The binder covered a patch on an Actinomycetes thioesterase made of the N-terminal segment and its strand, one face of a helix, and a neighboring edge of strand and loops. Nothing was tested at the bench: the structures and all effects on binding were computed.

The target sequence was: MDAMGMEVTQYGPDCTSITMPLEGNTQRIGILHGGASAALAETAGSLAAGAHAYSVGGPDAYVVGVELSISHLRAGTKGPITATTRAAHLGGSSTVHLVSITDGDERLIGTARISNRVLKRR

The starting design, a 92-residue minibinder, was: SEAARQEMERQIAEFLTEMAKLFFATKALAAAKGKPPETDGYREMVGKFQETMHIAQKKVKEGTATPEEIARILQEARKEIRALFDKAMAEL

Predicted starting complex, target first:
Amino acid sequence: MDAMGMEVTQYGPDCTSITMPLEGNTQRIGILHGGASAALAETAGSLAAGAHAYSVGGPDAYVVGVELSISHLRAGTKGPITATTRAAHLGGSSTVHLVSITDGDERLIGTARISNRVLKRR
Amino acid sequence: SEAARQEMERQIAEFLTEMAKLFFATKALAAAKGKPPETDGYREMVGKFQETMHIAQKKVKEGTATPEEIARILQEARKEIRALFDKAMAEL
Repeated sequence: MDAMGMEVTQYGPDCTSITMPLEGNTQRIGILHGGASAALAETAGSLAAGAHAYSVGGPDAYVVGVELSISHLRAGTKGPITATTRAAHLGGSSTVHLVSITDGDERLIGTARISNRVLKRR
Repeated sequence: SEAARQEMERQIAEFLTEMAKLFFATKALAAAKGKPPETDGYREMVGKFQETMHIAQKKVKEGTATPEEIARILQEARKEIRALFDKAMAEL
């Protein structure tokens, strides 16, 4: 998996979007690696949750990933690949984000649910 | 002006992308070593990143900054975050 060409195109506690190229993130025959989809979704979710954590707990707050559930719906054969979050829950101690993963034709190729715990540095 | 605002937003977007790559790299190394990524360096890095984002975005929204000021804020943050990233990688 390779972060080259990754780009954050939106950032916020509700909606965060990250793109990556298909190149460098494929299995054989140009099919998107499912692990790359999951990593992209997790990164988008963590950025969104972190933005929320700062708003409720200030500079000492951070997030820890608790759970990632992902369903791969279609083969990813056309880049760029985009992960986009929407908040399902923004709490004082936890967050849940839903993540849509789309291909270069904006087709839904995966969906994820990501939970994070909001913690403070000691 | 609109051009100044757009330049500041471009600078912030570039910074976001650079930080996302560091977070991804830290998680990748931690996974390779079978360790959680949340070291002291990692937590400090995330904290500095979030503080910087808050300050920069607020200044752009309020119209109280210039592209030169945003560039300085982001560059100072890059220096600190690189040191914290190196610390996080060494802790893993």

The binder met this surface mainly with its first two helices. Each trial mutated the incumbent, the best design up to that point.

Trial 1 was F49R+E51N, in helix 2. Phe49 had rested against target Tyr11 and Leu47, while Glu51 only grazed target Tyr54. Predicted affinity was lower. Arg49 kept Leu47 but lost Tyr11, and Asn51 gained a hydrogen bond to Tyr54. Putting a charge in a hydrophobic spot may have cost more than that bond returned.

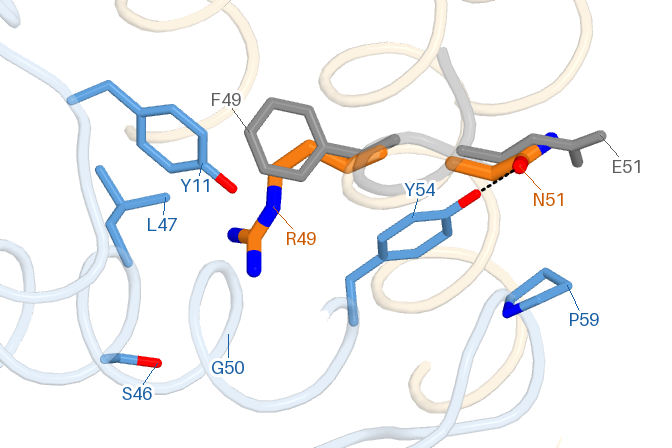
F49R+E51N near target Tyr11, Leu47 and Tyr54, with old side chains gray, new ones orange and target residues blue. Only one of the repeated predictions is pictured each time, with dashes for its possible hydrogen bonds; only those that persist from model to model count as bonds in the text.

Trial 2, F49W+E51Y, replaced the same two residues with large aromatics. Predicted affinity was essentially unchanged, and the starting design stayed. Trp49 held target Tyr11 and Leu47 and reached Gly50, while Tyr51 met target Pro59. There seemed to be room for bigger rings, but no net reward.

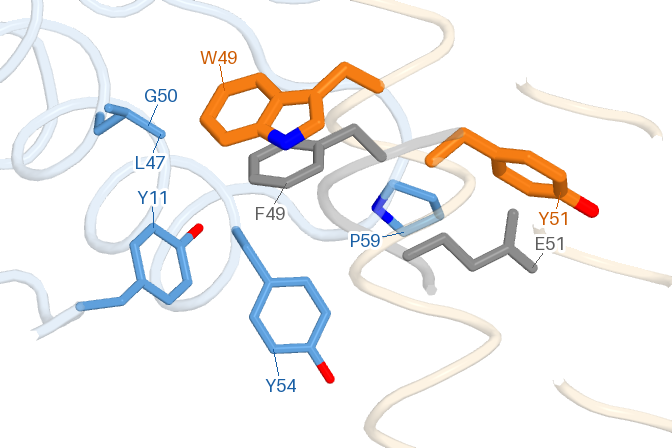
F49W+E51Y beside target Tyr11, Leu47, Gly50 and Pro59.

Trial 3 made T17Q+F24M in helix 1. Thr17 had touched target Glu7 and hydrogen-bonded to the Val8 backbone, and Phe24 had lain among target Met1, Ala3, Met6 and Ala39. The predicted effect was negative. Gln17 lost the hydrogen bond, and Met24 reached only target Met6 and Thr43. Thinner contact along the target's N-terminal stretch was a plausible cause.

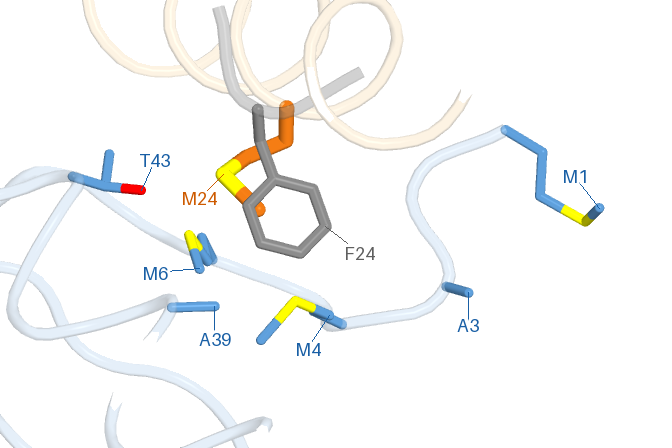
F24M among target Met1, Ala3, Met6, Ala39 and Thr43.

In trial 4, K27Q+F49Y changed a lysine hydrogen-bonded to target Ser46 and the ring against target Tyr11 and Leu47. The predicted effect was neutral. Gln27 lay against target Glu42, and Tyr49 kept Leu47 while hydrogen-bonding to Tyr11, so one polar contact may have offset the loss of another.

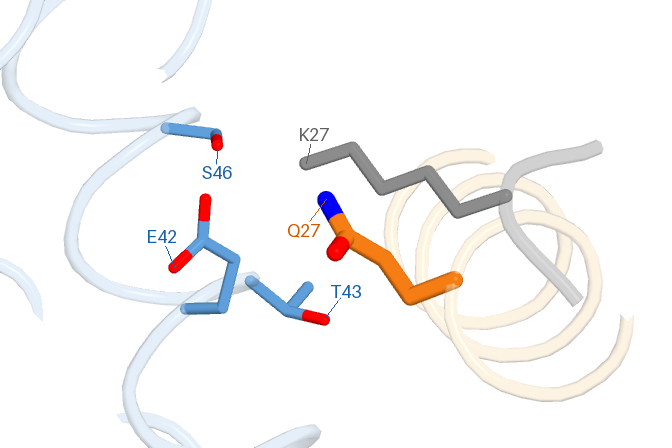
K27Q near target Glu42, Thr43 and Ser46.

Trial 5, F24W+Q50K, altered the phenylalanine by the target's N-terminus and a helix 2 glutamine lying on target Gly50 and Tyr54. Predicted affinity was much lower. The complex could not be modelled reliably, so no contacts could show whether the added bulk or the new charge was responsible.

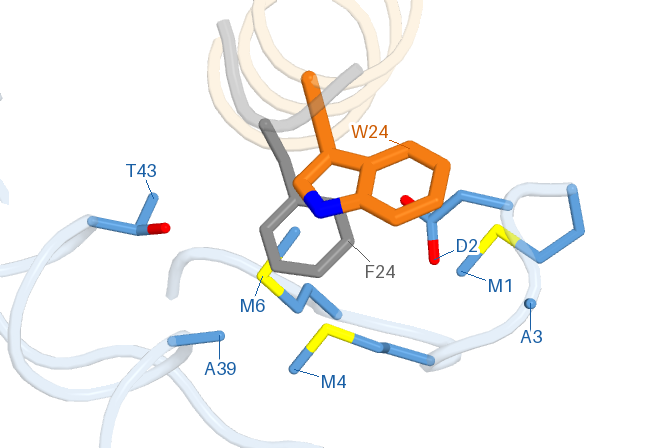
F24W with target Met1, Ala3, Met6 and Ala39.

Trial 6 was T17L+F23I. Thr17 had supplied the bond to the target's Val8 backbone, and Phe23 had touched target Leu47. Predicted affinity stayed about level. Leu17 traded the bond for packing on target Met6 and Glu7, and Ile23 met target Thr43. New contacts elsewhere, including a salt bridge from binder Glu51 to target Arg121, perhaps helped compensate.

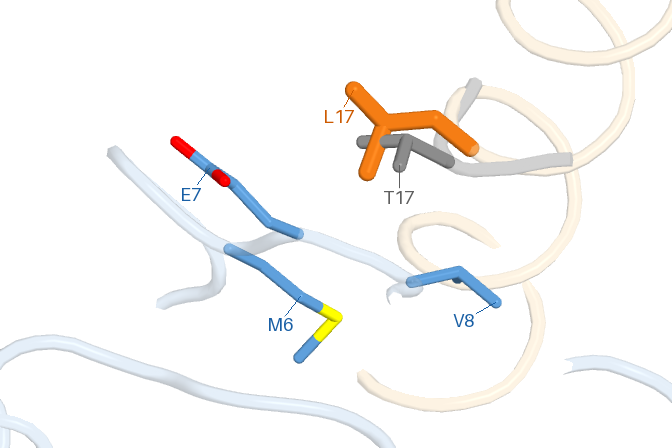
T17L beside target Met6, Glu7 and Val8.

Trial 7 was A20L+R43L. Ala20, in helix 1, had scarcely reached target Met6, Val8, Thr43 and Leu47. Arg43, in helix 2, had leaned on target Tyr62, its backbone hydrogen-bonded to target Arg121. Predicted affinity was much higher, and this became the incumbent. Leu20 packed against Val8, Thr43 and Leu47, and Leu43 against Tyr62 and Arg121. The binder shifted, and its Glu44 formed a salt bridge with Arg121. Filling a mostly hydrophobic hollow and removing a positive charge beside an arginine could both have helped.

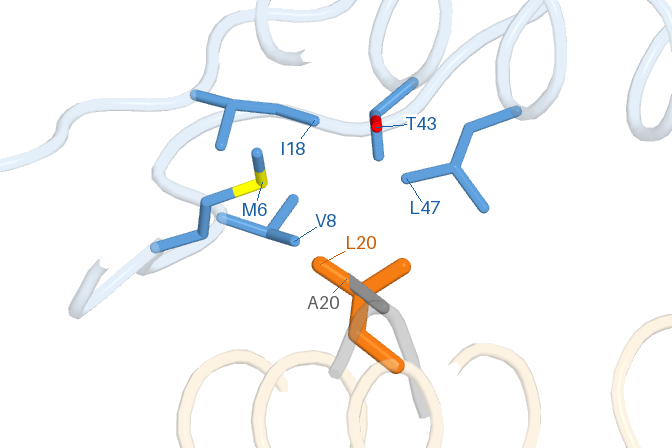
A20L among target Met6, Val8, Ile18, Thr43 and Leu47.

Trial 8 added K21G+Q57I to that design, where Lys21 touched target Asp2 and Gln57 hydrogen-bonded to the backbone of target Tyr11. The predicted effect was negative. Gly21 made no lasting contact, and Ile57 touched Tyr11 without the bond. Either loss could have mattered, as could glycine's tendency to loosen a helix.

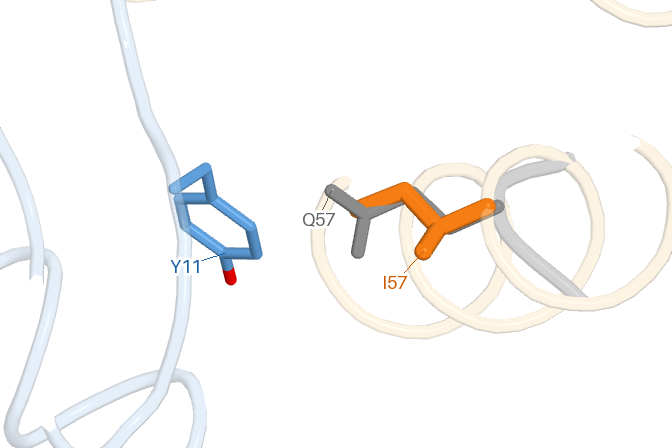
Q57I next to target Tyr11.

In trial 9, D40S+L43F replaced an aspartate just within reach of target Arg121 and the leucine against target Tyr62 and Arg121. Predicted affinity came out lower. Both new residues kept the same neighbors, but binder Glu44 lost its salt bridge. A bulkier ring, or less negative charge nearby, may have unsettled Arg121.

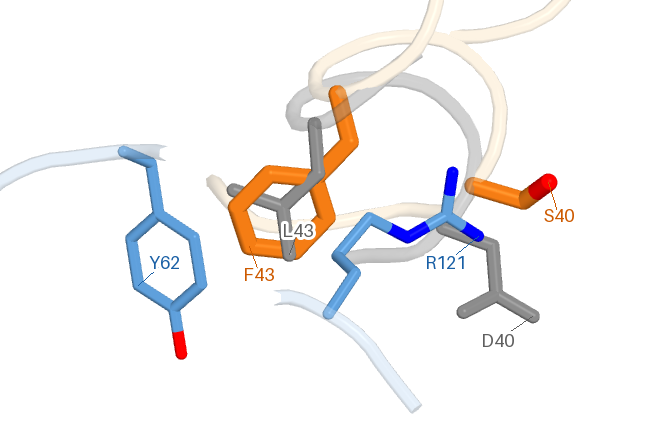
D40S+L43F by target Tyr62 and Arg121.

Trial 10 was A13E+Q50E. Ala13 had brushed target Val8, while Gln50 lay on target Gly50 and Tyr54 and, in this incumbent, hydrogen-bonded to the target's Ala61 backbone. The pair had a negative predicted effect. Glu13 remained peripheral, and Glu50 bonded to target Tyr11 instead of Ala61. Partly burying a carboxylate was a likely penalty.

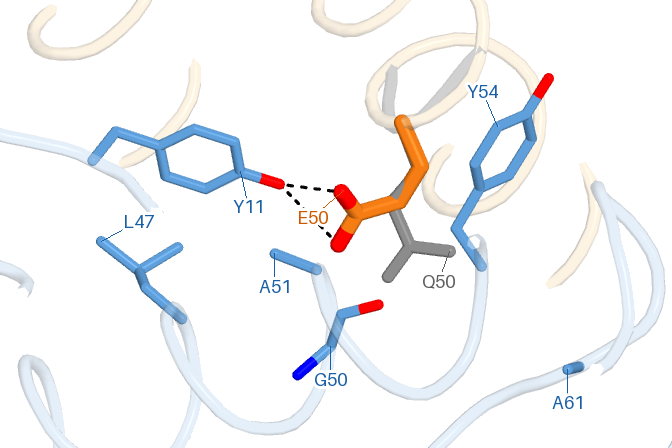
Q50E among target Tyr11, Gly50, Tyr54 and Ala61.

Trial 11, M53E+H54F, changed two helix 2 residues that rested on target tyrosines, Met53 on Tyr11 and His54 on Tyr54. The predicted effect was strongly negative. Both pairings survived, but binder Phe49 lost target Leu47, Gln50 lost target Gly50, and Gln57 lost its hydrogen bond. This suggested that a whole stretch of helix sat less snugly.

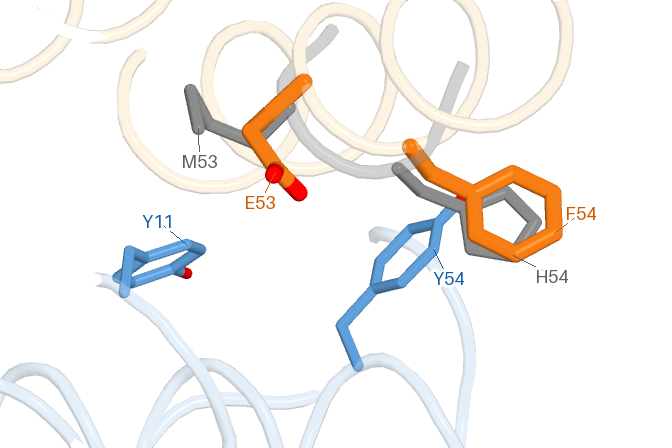
M53E+H54F against target Tyr11 and Tyr54.

Trial 12, Q50Y+H54M, replaced two residues touching target Tyr54, including the glutamine bonded to target Ala61. Predicted affinity was lower. Tyr50 spread across target Tyr11, Leu47, Gly50, Ala51 and Tyr54 and hydrogen-bonded to the Leu47 backbone, while binder Phe49 lost Tyr11 and Gln57 lost its bond. Displaced neighbors or the missing histidine might have outweighed the new packing.

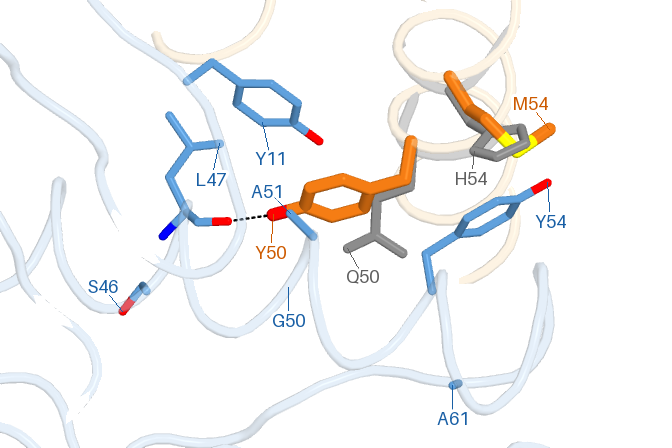
Q50Y+H54M near target Tyr11, Leu47, Ala51 and Tyr54.

Trial 13 made L16V+E51R. Leu16, in helix 1, had touched target Val8 and Tyr11, and Glu51 had touched target Tyr54. Predicted affinity hardly moved. Both replacements kept those partners, although binder Phe49 lost target Leu47. Apparently neither the full leucine nor the acid was essential.

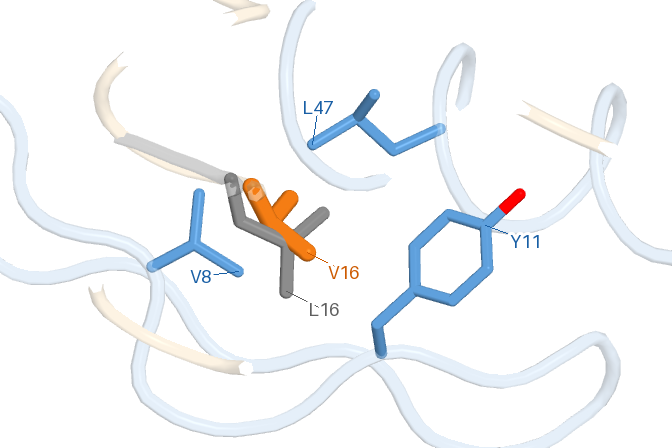
L16V beside target Val8, Tyr11 and Leu47.

Trial 14 was F24L+Q50Y. In the incumbent, Phe24 touched target Met1, Met6 and Thr43, and Gln50 still met target Gly50, Tyr54 and Ala61. The predicted effect was positive, and both mutations were carried forward. Leu24 only skimmed the target, binder Leu20 reached target Ile18, and Tyr50 made the same contacts as in trial 12. The differing outcomes pointed to the partner mutations: keeping His54, shrinking residue 24, or both.

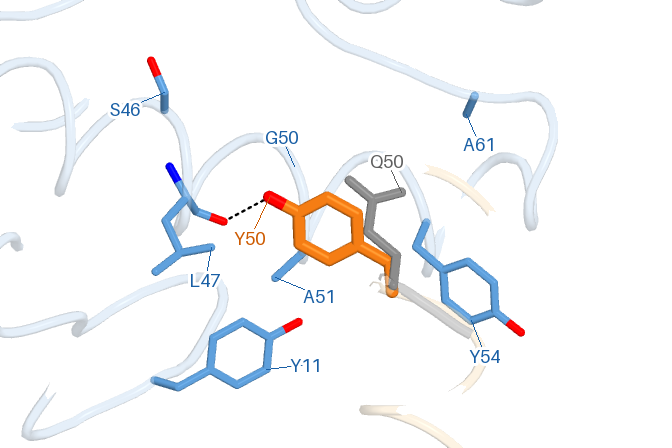
Q50Y among target Tyr11, Leu47, Gly50, Ala51 and Tyr54.

In trial 15, G47M+Y50T changed a helix 2 glycine that grazed target Pro59 and the tyrosine spanning target Tyr11, Leu47 and Tyr54. Predicted affinity was lower than the incumbent's. Met47 reached target Asp60 and Arg121, while Thr50 kept only Tyr54. The methionine may have crowded the loops, though its effect could not be separated from the loss of the ring.

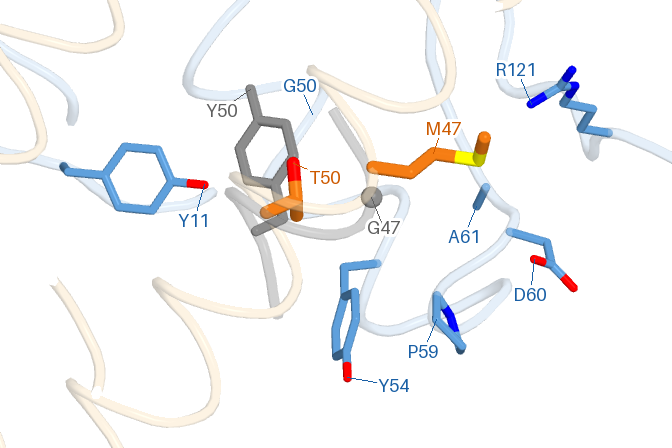
G47M+Y50T near target Tyr54, Pro59, Asp60 and Arg121.

Trial 16, L43W+H54F, replaced the leucine on target Tyr62 and Arg121 and the histidine on target Tyr54. Predicted affinity was far lower. The new rings kept those partners, but binder Glu44 lost its salt bridge and Glu38 lost Tyr62. The bridge had also vanished with Phe43, and H54F had featured in another large drop, so both mutations were suspect.

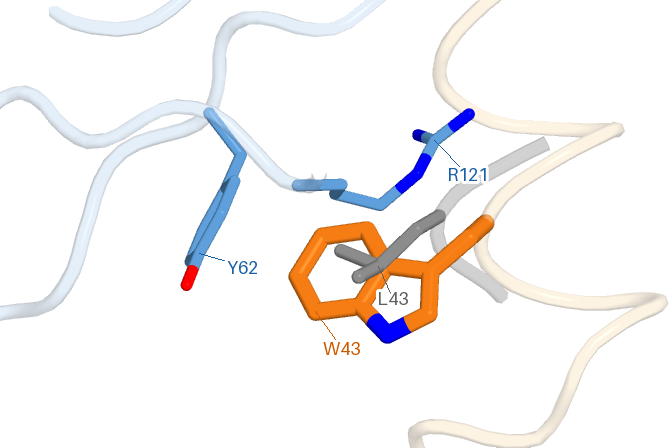
L43W by target Tyr62 and Arg121.

Trial 17 was L16A+Y50T. Leu16 had touched target Val8 and Tyr11, and Tyr50 had covered both Tyr11 and the target helix. Predicted affinity was higher, making this the incumbent. Ala16 kept only Val8, and Thr50 only target Tyr54. However, binder Phe49 returned to Tyr11, Gln57 regained its bond to that residue's backbone, and Leu20 reached target Met6. Trimming both side chains may have relieved crowding around Tyr11.

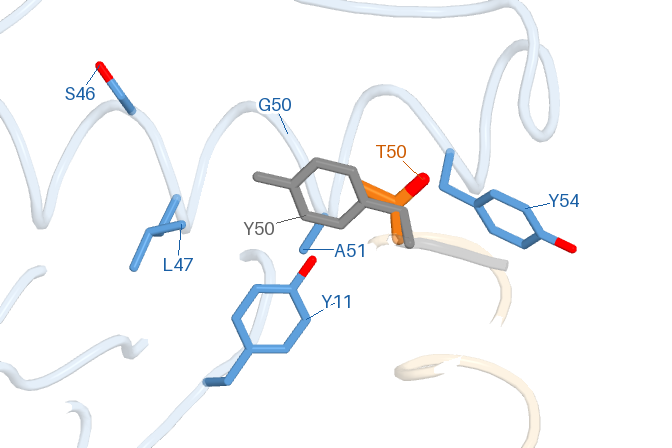
Y50T with target Tyr11, Leu47, Gly50 and Tyr54.

Trial 18, A16L+D40G, changed the alanine on target Val8 and the aspartate at the fringe of target Arg121. The predicted effect was negative. Leu16 regained target Tyr11, but binder Glu44 lost its salt bridge, as it had when Asp40 was replaced in trial 9. Renewed crowding, the lost charge or a helical glycine could each have contributed.

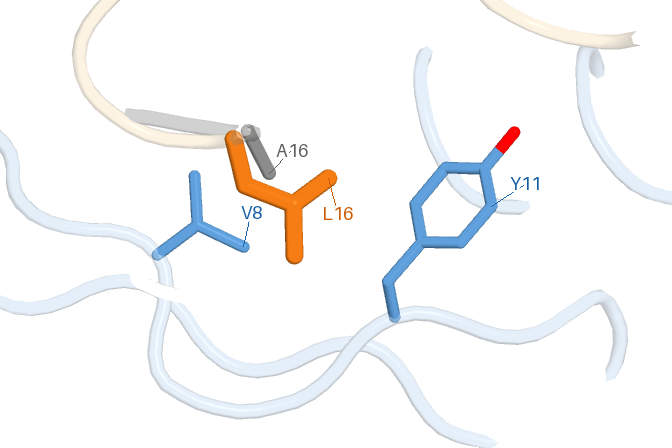
A16L beside target Val8 and Tyr11.

Trial 19, T17H+Q57M, replaced two side chains hydrogen-bonded to the target backbone, Thr17 at Val8 and Gln57 at Tyr11. Predicted affinity was much lower. His17 bonded to the backbone of target Met6 instead, and Met57 merely rested on Tyr11. Giving up both original bonds together was probably costly, although trial 6 had tolerated losing the first.

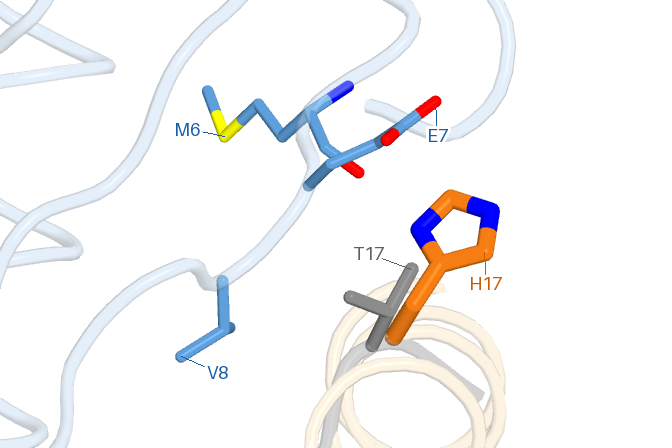
T17H next to target Met6, Glu7 and Val8.

The best design overall came from trial 17. It carried L16A+A20L+F24L+R43L+Q50T relative to the start, with much higher predicted affinity and a confidently modelled interface.

Its sequence was: SEAARQEMERQIAEFATEMLKLFLATKALAAAKGKPPETDGYLEMVGKFTETMHIAQKKVKEGTATPEEIARILQEARKEIRALFDKAMAEL

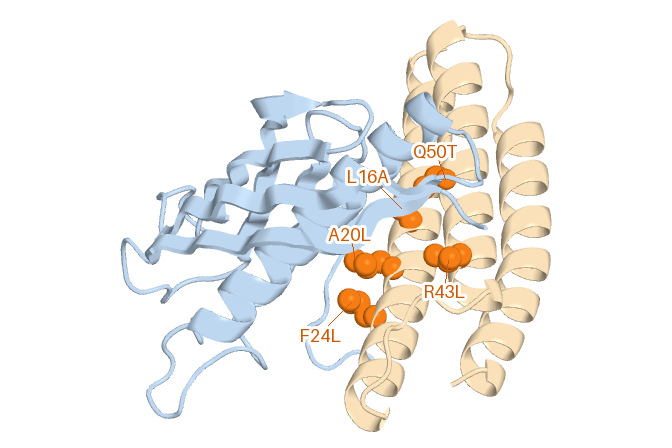
The whole final complex, with the target pale blue, the binder pale orange and side chains that differ from the start as orange spheres.

Above all, the predictions favored leucines at binder positions 20 and 43, which arrived together. One filled the hollow lined by target Met6, Val8, Ile18 and Thr43, and the other lay on target Tyr62 and Arg121 beside the salt bridge from binder Glu44. They also favored an aromatic at 49 and methionine at 53 against target Tyr11, histidine at 54 against target Tyr54, and Thr17 and Gln57 as hydrogen-bond partners for the target backbone. Modest size suited the remaining mutated sites: leucine at 24, and alanine at 16 paired with threonine at 50.

The predictions went against designs with aromatics at binder position 43, charges at 49, 50 or 53, or replacements for Asp40, His54 or Gln57. Every trial changed two residues, so those individual assignments remained inferences. Broader contact from one side chain did not reliably raise predicted affinity, and the favored design used smaller residues that appeared to leave their neighbors room to reach the target.